# Mutating a nanobody against the acetylase RimI

The target is ribosomal protein S18 acetylase RimI, from a bacterium of the Terrabacteria group. The binding site spans helices and a connecting loop near its N-terminus, where acidic and basic side chains lie among prolines and valines.

Target sequence: MTTEPNTSTGIRFAVPDDAPTAARLQVEFAVEFDSPTPSREVLTPRFRALIADASAFVLFAGAPPEPQGYAVVTLRPTVYCDGPLAVLDELYVGPGLRGAGIGTALLEHAIAEVRRRGGGEMHINVDEDDVDARRFYERQGFVNIEPGTDYRMLCYIREL

Starting nanobody sequence: EVQLVESGGGLVQAGGSLRLSCAASGFIFRDYDVDWYRQAPGKQRVVVASISSSGRTLYSNSVKGRFTISRDNAKNTVYLQMNSLKPEDTAVYYCAAAKDNPTDYTVKYYWGQGTQVTVSS

A model of the two together, with the target as the first chain:
């Protein structure tokens, strides 16, 4: 009988010493999606601080130094409930690994941790023309039209 | 002295090609991951191509199929071949080399000084 470890990707919390791994994944994500990003030099201390902060957490799919994907969640107070409001800031699965349920596993574990912390709502910002991301989040129960209405909820941004 | 030096930039017509070089001195480039960044006027630096120490490459969608990153460890040099250049590729291009320190969990990082690429229409 083989004793092969569970080959489904284990979801685990990052610790502050994982900051270089998180920074590398963030740059890889930005490269693939043509997004601006700070360098790994800048990102590493920022991730270390963020992972150590009680108002955020990072999940890896798979173990450092070579996780298959990651999620970044931040939490803020809200006046509308006793628990925090969560924002899913990043969700990324490496090339060639998509379609194997890794993104769903990351998201499910993120939601479970938010619930454990008393949160009841999670937000994600998605560009209107990113059809694949919209399909993924809608399958997971995210909405941008309030039930019973016919208008979209919008996020407006202003640089300061 | 420890340096990264970019070269090969210049002015080129749209549709043309340039080959950028990033040469390291004072350290062994073989063990480093290398990123090519670009920064257009008034914009943030973005990564357009990366090559790991093992030779694995990644490209942004804006350059995939047009740019090729490669390394020559014997010459301690990384190259960016830029084909089918567009005015949108106009930027200062920087190479950056990175290596994780597994003992203290920091990143050792070097930047080049940058080389200007200008693509005229």
């Amino acid at each position: 009988m083989t004793t092969e470890p569970n080959t489904s990707t284990g979801i685990r919390f990052a610790v502050p010493d994982d900051a270089p791994t998180a920074a590398r994944l963030q740059v890889e994500f930005a490269v693939e999606f043509d997004s601006p990003t700070p360098s790994r030099e800048v990102l590493t201390p920022r991730f270390r601080a963020l992972i150590a902060d009680a108002s955020a957490f990072v999940l890896f799919a798979g173990a450092p130094p070579e996780p298959q994907g990651y999620a970044v969640v931040t939490l803020r107070p809200t006046v509308y409930c006793d628990g925090p409001l969560a924002v899913l800031d990043e969700l990324y699965v490496g090339p060639g690994l998509r379609g194997a349920g890794i993104g769903t596993a990351l998201l499910e574990h993120a939601i479970a941790e938010v619930r454990r912390r008393g949160g009841g709502e999670m937000h994600i910002n998605v560009d209107e023309d990113d059809v694949d991301a919209r399909r993924f989040y809608e399958r997971q129960g995210f909405v941008n039209i309030e039930p019973g209405t016919d208008y979209r909820m919008l996020c407006y941004i202003r640089e300061l | 002295e420890v340096q990264l030096v970019e070269s090969g930039g210049g002015l080129v017509q749209a549709g043309g090609s340039l080959r950028l070089s990033c040469a390291a001195s004072g350290f062994i480039f073989r063990d480093y991951d290398v990123d090519w960044y670009r920064q257009a006027p008034g914009k943030q630096r973005v990564v357009v191509a990366s090559i790991s120490s093992s030779g694995r490459t990644l490209y942004s969608n804006s350059v995939k199929g047009r740019f090729t990153i490669s390394r020559d460890n014997a010459k301690n040099t990384v190259y960016l071949q830029m084909n089918s250049l567009k005015p949108e590729d106009t930027a200062v291009y920087y190479c950056a080399a990175a290596k994780d320190n597994p003992t203290d969990y920091t990143v050792k990082y070097y930047w080049g000084q940058g080389t200007q690429v200008t693509v005229s229409s």

All structures and binding outcomes here are computational predictions, not assay results. Residues are numbered sequentially along each chain, not by an antibody scheme. Each mutant is made from, and compared with, the parent sequence, meaning the best design so far. CDR1, CDR2 and CDR3 are the nanobody's variable loops.

## D35A

Binder D35, in CDR1, has no steady contact with the target. The mutation D35A is predicted to be strongly affinity-reducing.

The mutant cannot be placed reliably on the target, which the contacts do not explain. Alanine may be too small to support the surrounding binding surface.

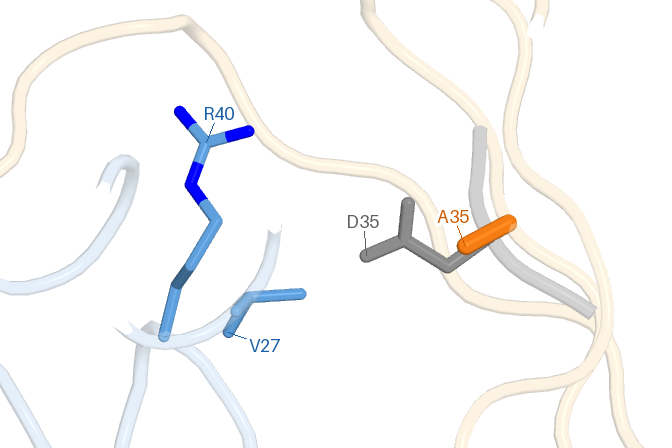
D35A is laid onto the parent's pose near target V27 and R40, with the old side chain gray, the new one orange and target residues blue. The close-ups each come from a single predicted structure, whose polar contacts are dashed; the description keeps to bonds found in a majority of the models.

## Y109E

Binder Y109, in CDR3, rests against target S39 and E41. Our model suggests that Y109E greatly enhances recognition of the target.

The glutamate hydrogen-bonds to target S39 and the backbone of R40 and E41, while binder V107 gains packing against those last two residues. Backbone NH groups at the start of a helix suit a carboxylate, which probably outweighs repulsion from target E41. This mutant becomes the parent sequence.

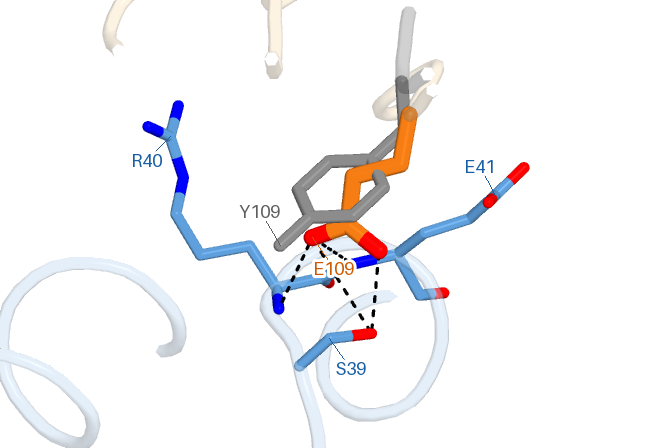
Y109E is shown with target S39, R40 and E41.

## S50R and L58F

In CDR2, binder S50 grazes target V31, and binder L58 lies against target E28 and V31. With S50R and L58F, the modelled complex is likely far looser than with the parent sequence.

No dependable binding arrangement emerges. Both side chains grow, so crowding is plausible, but either mutation could be responsible.

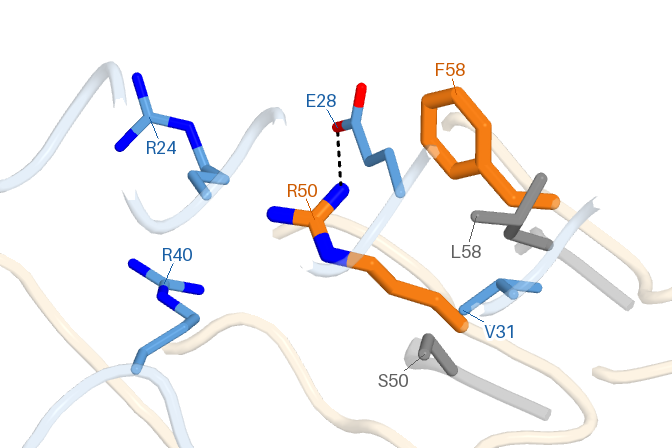
S50R and L58F are shown with target R24, E28, V31 and R40.

## L58N and Y59F

Binder L58 covers target E28 and V31, while its neighbour Y59 only brushes that valine. The L58N/Y59F mutant is expected to bind less avidly than the parent sequence.

N58 scarcely reaches either target residue, and F59 remains marginal. Lost leucine packing is a reasonable explanation, although the two mutations are not separated.

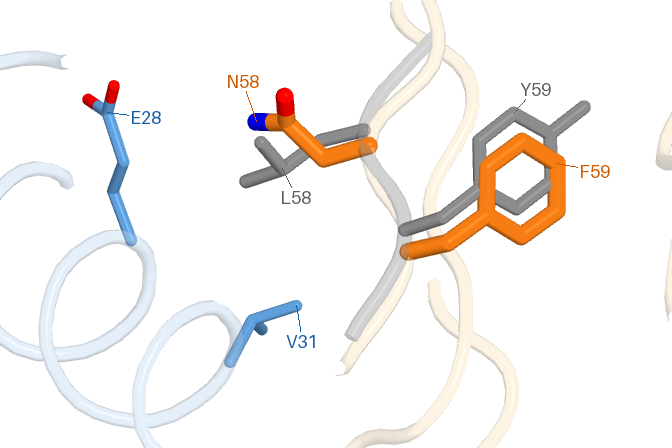
L58N and Y59F are shown with target E28 and V31.

## D35Y and Y59F

In the parent sequence, binder D35 and Y59 make only glancing contact with target V27 and V31, respectively. If D35Y and Y59F are tested together, they are predicted to come out ahead of the parent.

Y35 packs against target V27 and R40 and hydrogen-bonds to R40, while F59 stays peripheral. Binder R56 also comes near the like-charged target R24. The tyrosine plausibly fills space that aspartate cannot reach, though its contribution is not isolated. Both mutations enter the parent sequence.

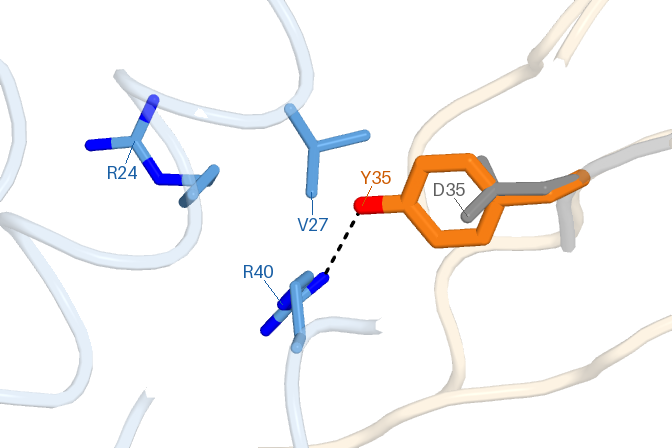
D35Y is shown with target R24, V27 and R40.

## L58H and V107R

Binder L58 now rests on target E28, and binder V107, in CDR3, nestles among target P20, R40, E41 and T44. The computed effect of L58H with V107R on binding is severely detrimental.

The model finds no convincing complex. An arginine may crowd the valine's niche and repel target R40, and the more polar histidine may also contribute.

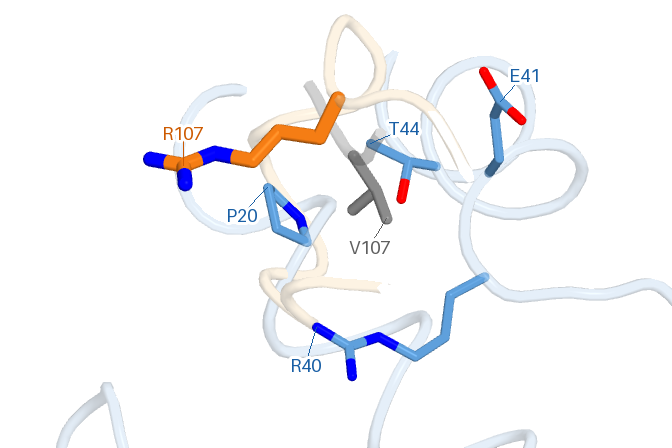
V107R is laid onto the parent's pose beside target P20, R40, E41 and T44.

## L58V and Y105W

Binder L58 contacts target E28. Binder Y105, in CDR3, lies against target D17 and P20, and its backbone hydrogen-bonds to target R48. Together, L58V and Y105W are predicted to be affinity-reducing.

V58 touches target E28 and V31, and W105 keeps the tyrosine's contacts while adding a hydrogen bond to target D17. Target R24 gains a salt bridge with binder D33 and is no longer near binder R56. These apparent gains do not explain the result: more contacts need not mean a better design.

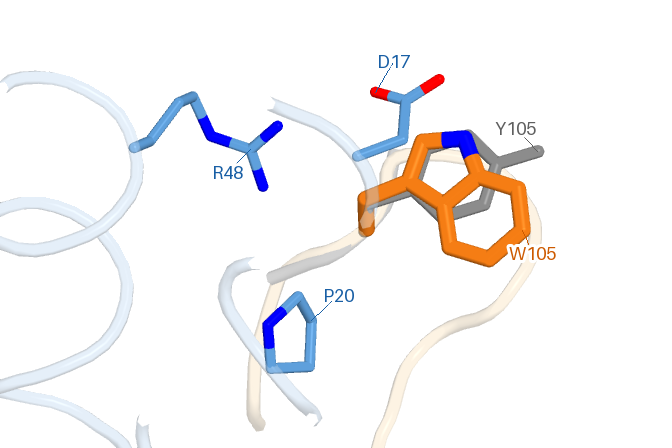
Y105W is shown with target D17, P20 and R48.

## R56N and A98I

Binder R56, in CDR2, forms a salt bridge with target E28 and sits near target R24. Binder A98, in CDR3, abuts target R40. Our model suggests that R56N with A98I greatly hinders recognition.

The mutant has no reliable docked position. Losing the salt bridge, forcing a branched side chain against target R40, or both could account for this.

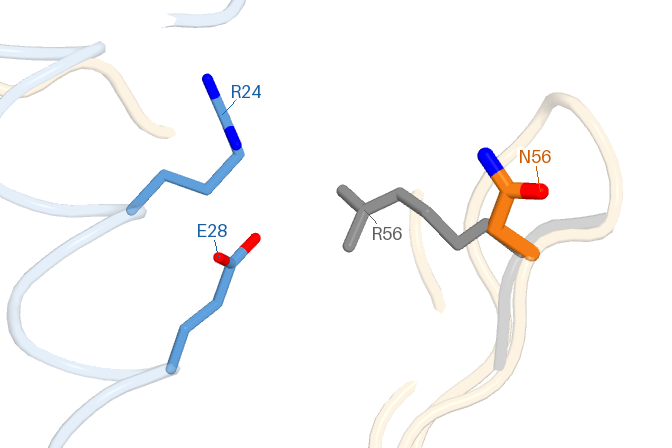
R56N is laid onto the parent's pose near target R24 and E28.

## R56H and V107Y

Binder R56 pairs with target E28, and binder V107 fits between target P20, R40, E41 and T44. The complex bearing R56H and V107Y is predicted to be much looser than the parent's.

Its geometry is too uncertain to assign contacts. Tyrosine may be too large for the valine's space, and the shorter, mostly neutral histidine is unlikely to preserve the salt bridge.

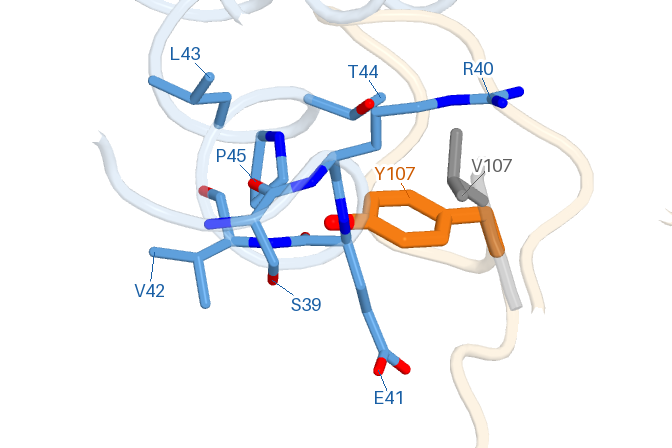
V107Y is laid onto the parent's pose alongside target S39 through P45.

## A98D and Y105G

Binder A98 meets target R40, while binder Y105 engages target D17, P20 and R48. The A98D/Y105G mutant is expected to bind far less avidly than the parent sequence.

The nanobody docks differently, with D98 and G105 merely skimming target R139 and D132, respectively. Glycine removes the aromatic ring and may loosen CDR3, while aspartate may fit poorly in a confined space, even beside an arginine.

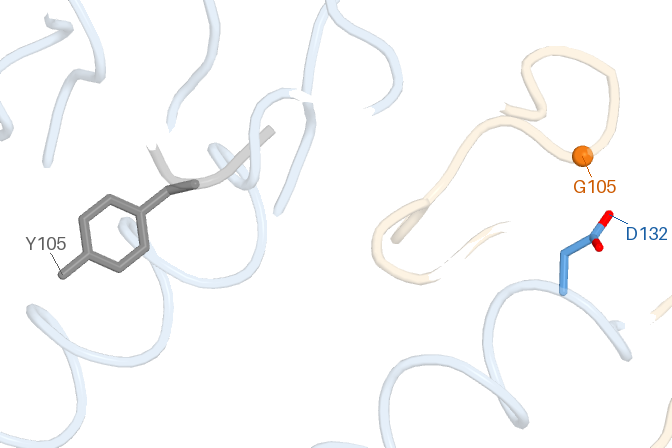
Y105G is shown near target D132, with the parent laid onto the mutant's pose.

## A98W

Binder A98 presents only a methyl group to target R40. The computed effect of A98W on binding is strongly detrimental.

No trustworthy complex results. Because this mutation stands alone, the loss traces to position 98, where there is probably no room for an indole ring.

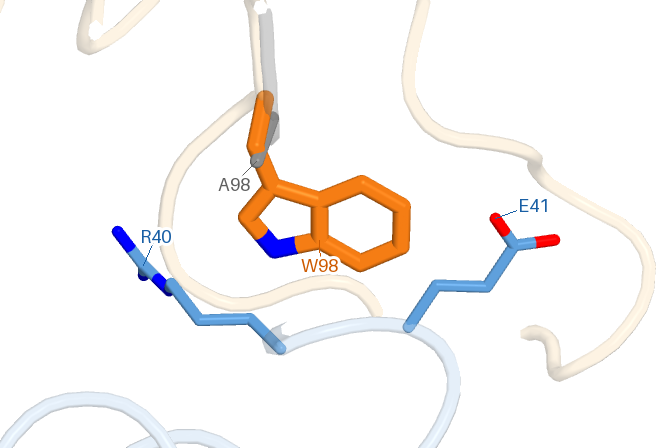
A98W is shown with target R40 and E41.

## A98W and Y105W

Binder A98 adjoins target R40, and binder Y105 contacts target D17, P20 and R48. The combination of A98W and Y105W is predicted to be sharply affinity-reducing.

Again the binder's placement is uncertain. A98W alone suffices for a large loss, so this shows only that Y105W does not rescue it.

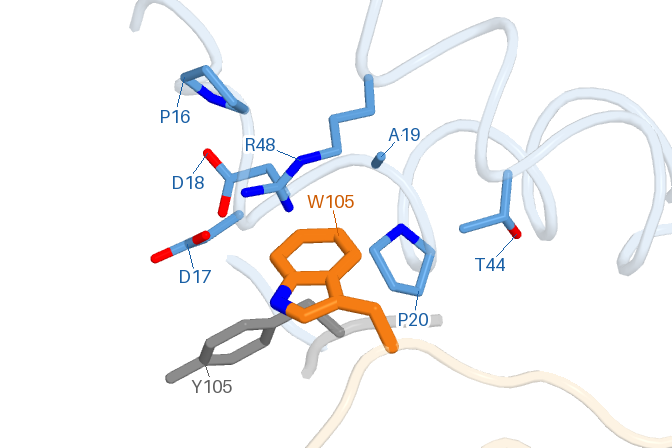
Y105W is shown with target P16 through P20, T44 and R48.

## F59Y and D100E

Binder F59 lightly touches target V31, and binder D100, in CDR3, forms a salt bridge with target R40. Our model suggests that F59Y with D100E enhances recognition of the target.

The restored Y59 remains marginal. E100 gives up the salt bridge and packs against target P20, while the backbone of binder E109 gains a hydrogen bond to target E41. The longer side chain may let CDR3 settle more favorably, but neither mutation is tested alone. Both pass into the parent sequence.

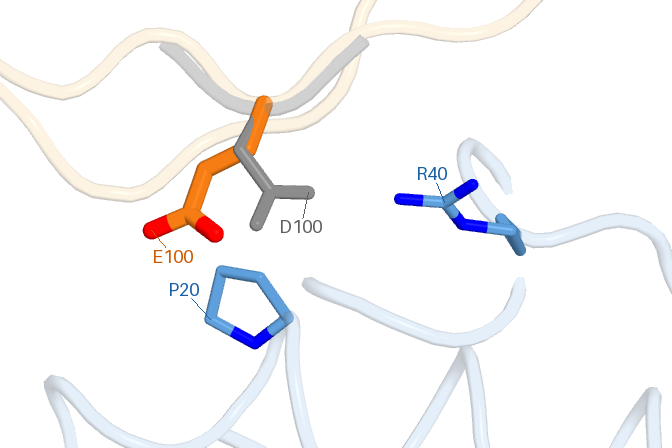
D100E is shown with target P20 and R40.

## R56D and E109R

Binder R56 now only grazes target E66, while binder E109 hydrogen-bonds to target S39, R40 and E41. With R56D and E109R, the modelled complex is likely far looser than the parent's.

No credible arrangement is found. Arginine cannot accept hydrogen bonds from the target backbone as glutamate does, which may explain the loss, although the charge reversal at binder position 56 could also matter.

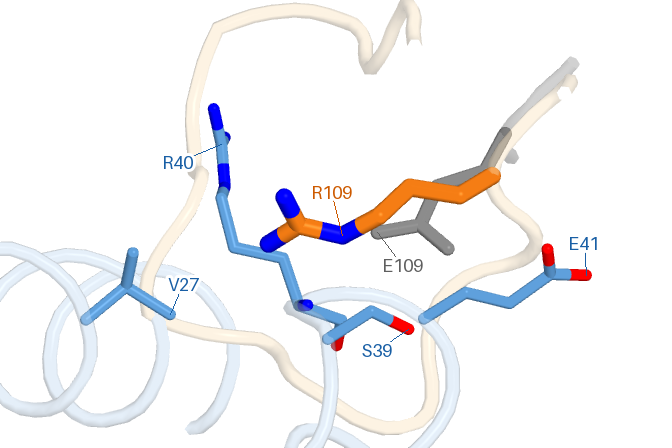
E109R is laid onto the parent's pose near target V27, S39, R40 and E41.

## R56Y and E109Y

Binder R56 sits at the fringe near target E66, and binder E109 holds target S39 through E41. If R56Y and E109Y are tested together, they are predicted to come out far behind the parent sequence.

The nanobody shifts, neither tyrosine makes a lasting contact, and binder A98 loses its packing against target R40. This fits the earlier advantage of glutamate over tyrosine at position 109, though R56Y may share responsibility.

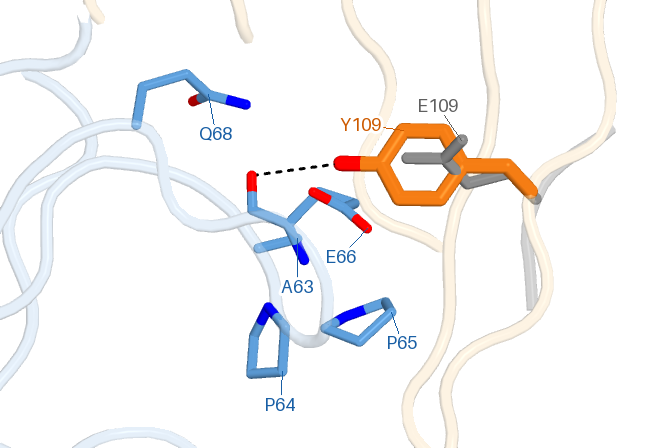
E109Y is shown with target A63 through E66 and Q68, with the parent laid onto the mutant's pose.

## The design with D35Y, D100E and Y109E

The best design overall carries these three mutations, with position 59 back to tyrosine. It is predicted to bind far better than the starting nanobody, and its interface is modelled with confidence.

Final sequence: EVQLVESGGGLVQAGGSLRLSCAASGFIFRDYDVYWYRQAPGKQRVVVASISSSGRTLYSNSVKGRFTISRDNAKNTVYLQMNSLKPEDTAVYYCAAAKENPTDYTVKEYWGQGTQVTVSS

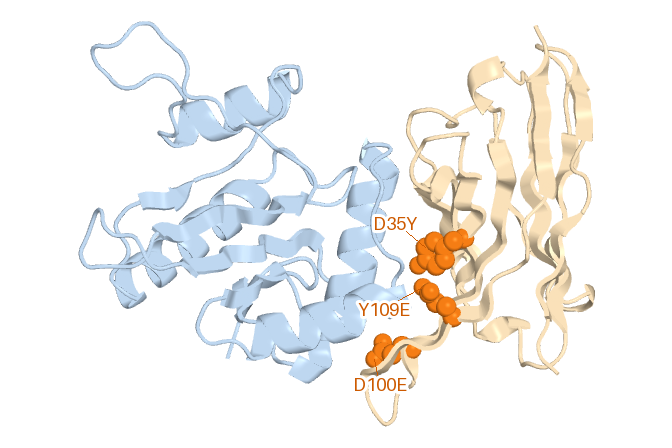
The whole complex shows the target in pale blue and the binder in pale orange, with the side chains from D35Y, D100E and Y109E as orange spheres.

## What RimI wants from a binder

The predictions most clearly favor glutamate at binder position 109, hydrogen-bonding to target S39 and the backbone of R40 and E41. Around target R40, the favored binder offers a salt bridge from D33, a ring and hydrogen bond from Y35, and compact nonpolar side chains at A98 and V107. Binder E100 and Y105 cover target P20, and binder L58 rests on target E28. The preferences for Y35, L58, E100, Y105 and V107 come from paired mutations and are less certain.

The nanobody framework, unvaried here, completes the interface. Its Q44, V46 and V47 pack against target P36 or V31, and its polar S60, N61 and S62 hydrogen-bond to target E32 or D34.

The predictions disfavor alanine at binder position 35, tryptophan at 98 and tyrosine at 109. More tentatively, they argue against bulk at 50 or 107, other enlargements at 98, replacing L58, removing the ring at 105 and placing a positive charge at 109.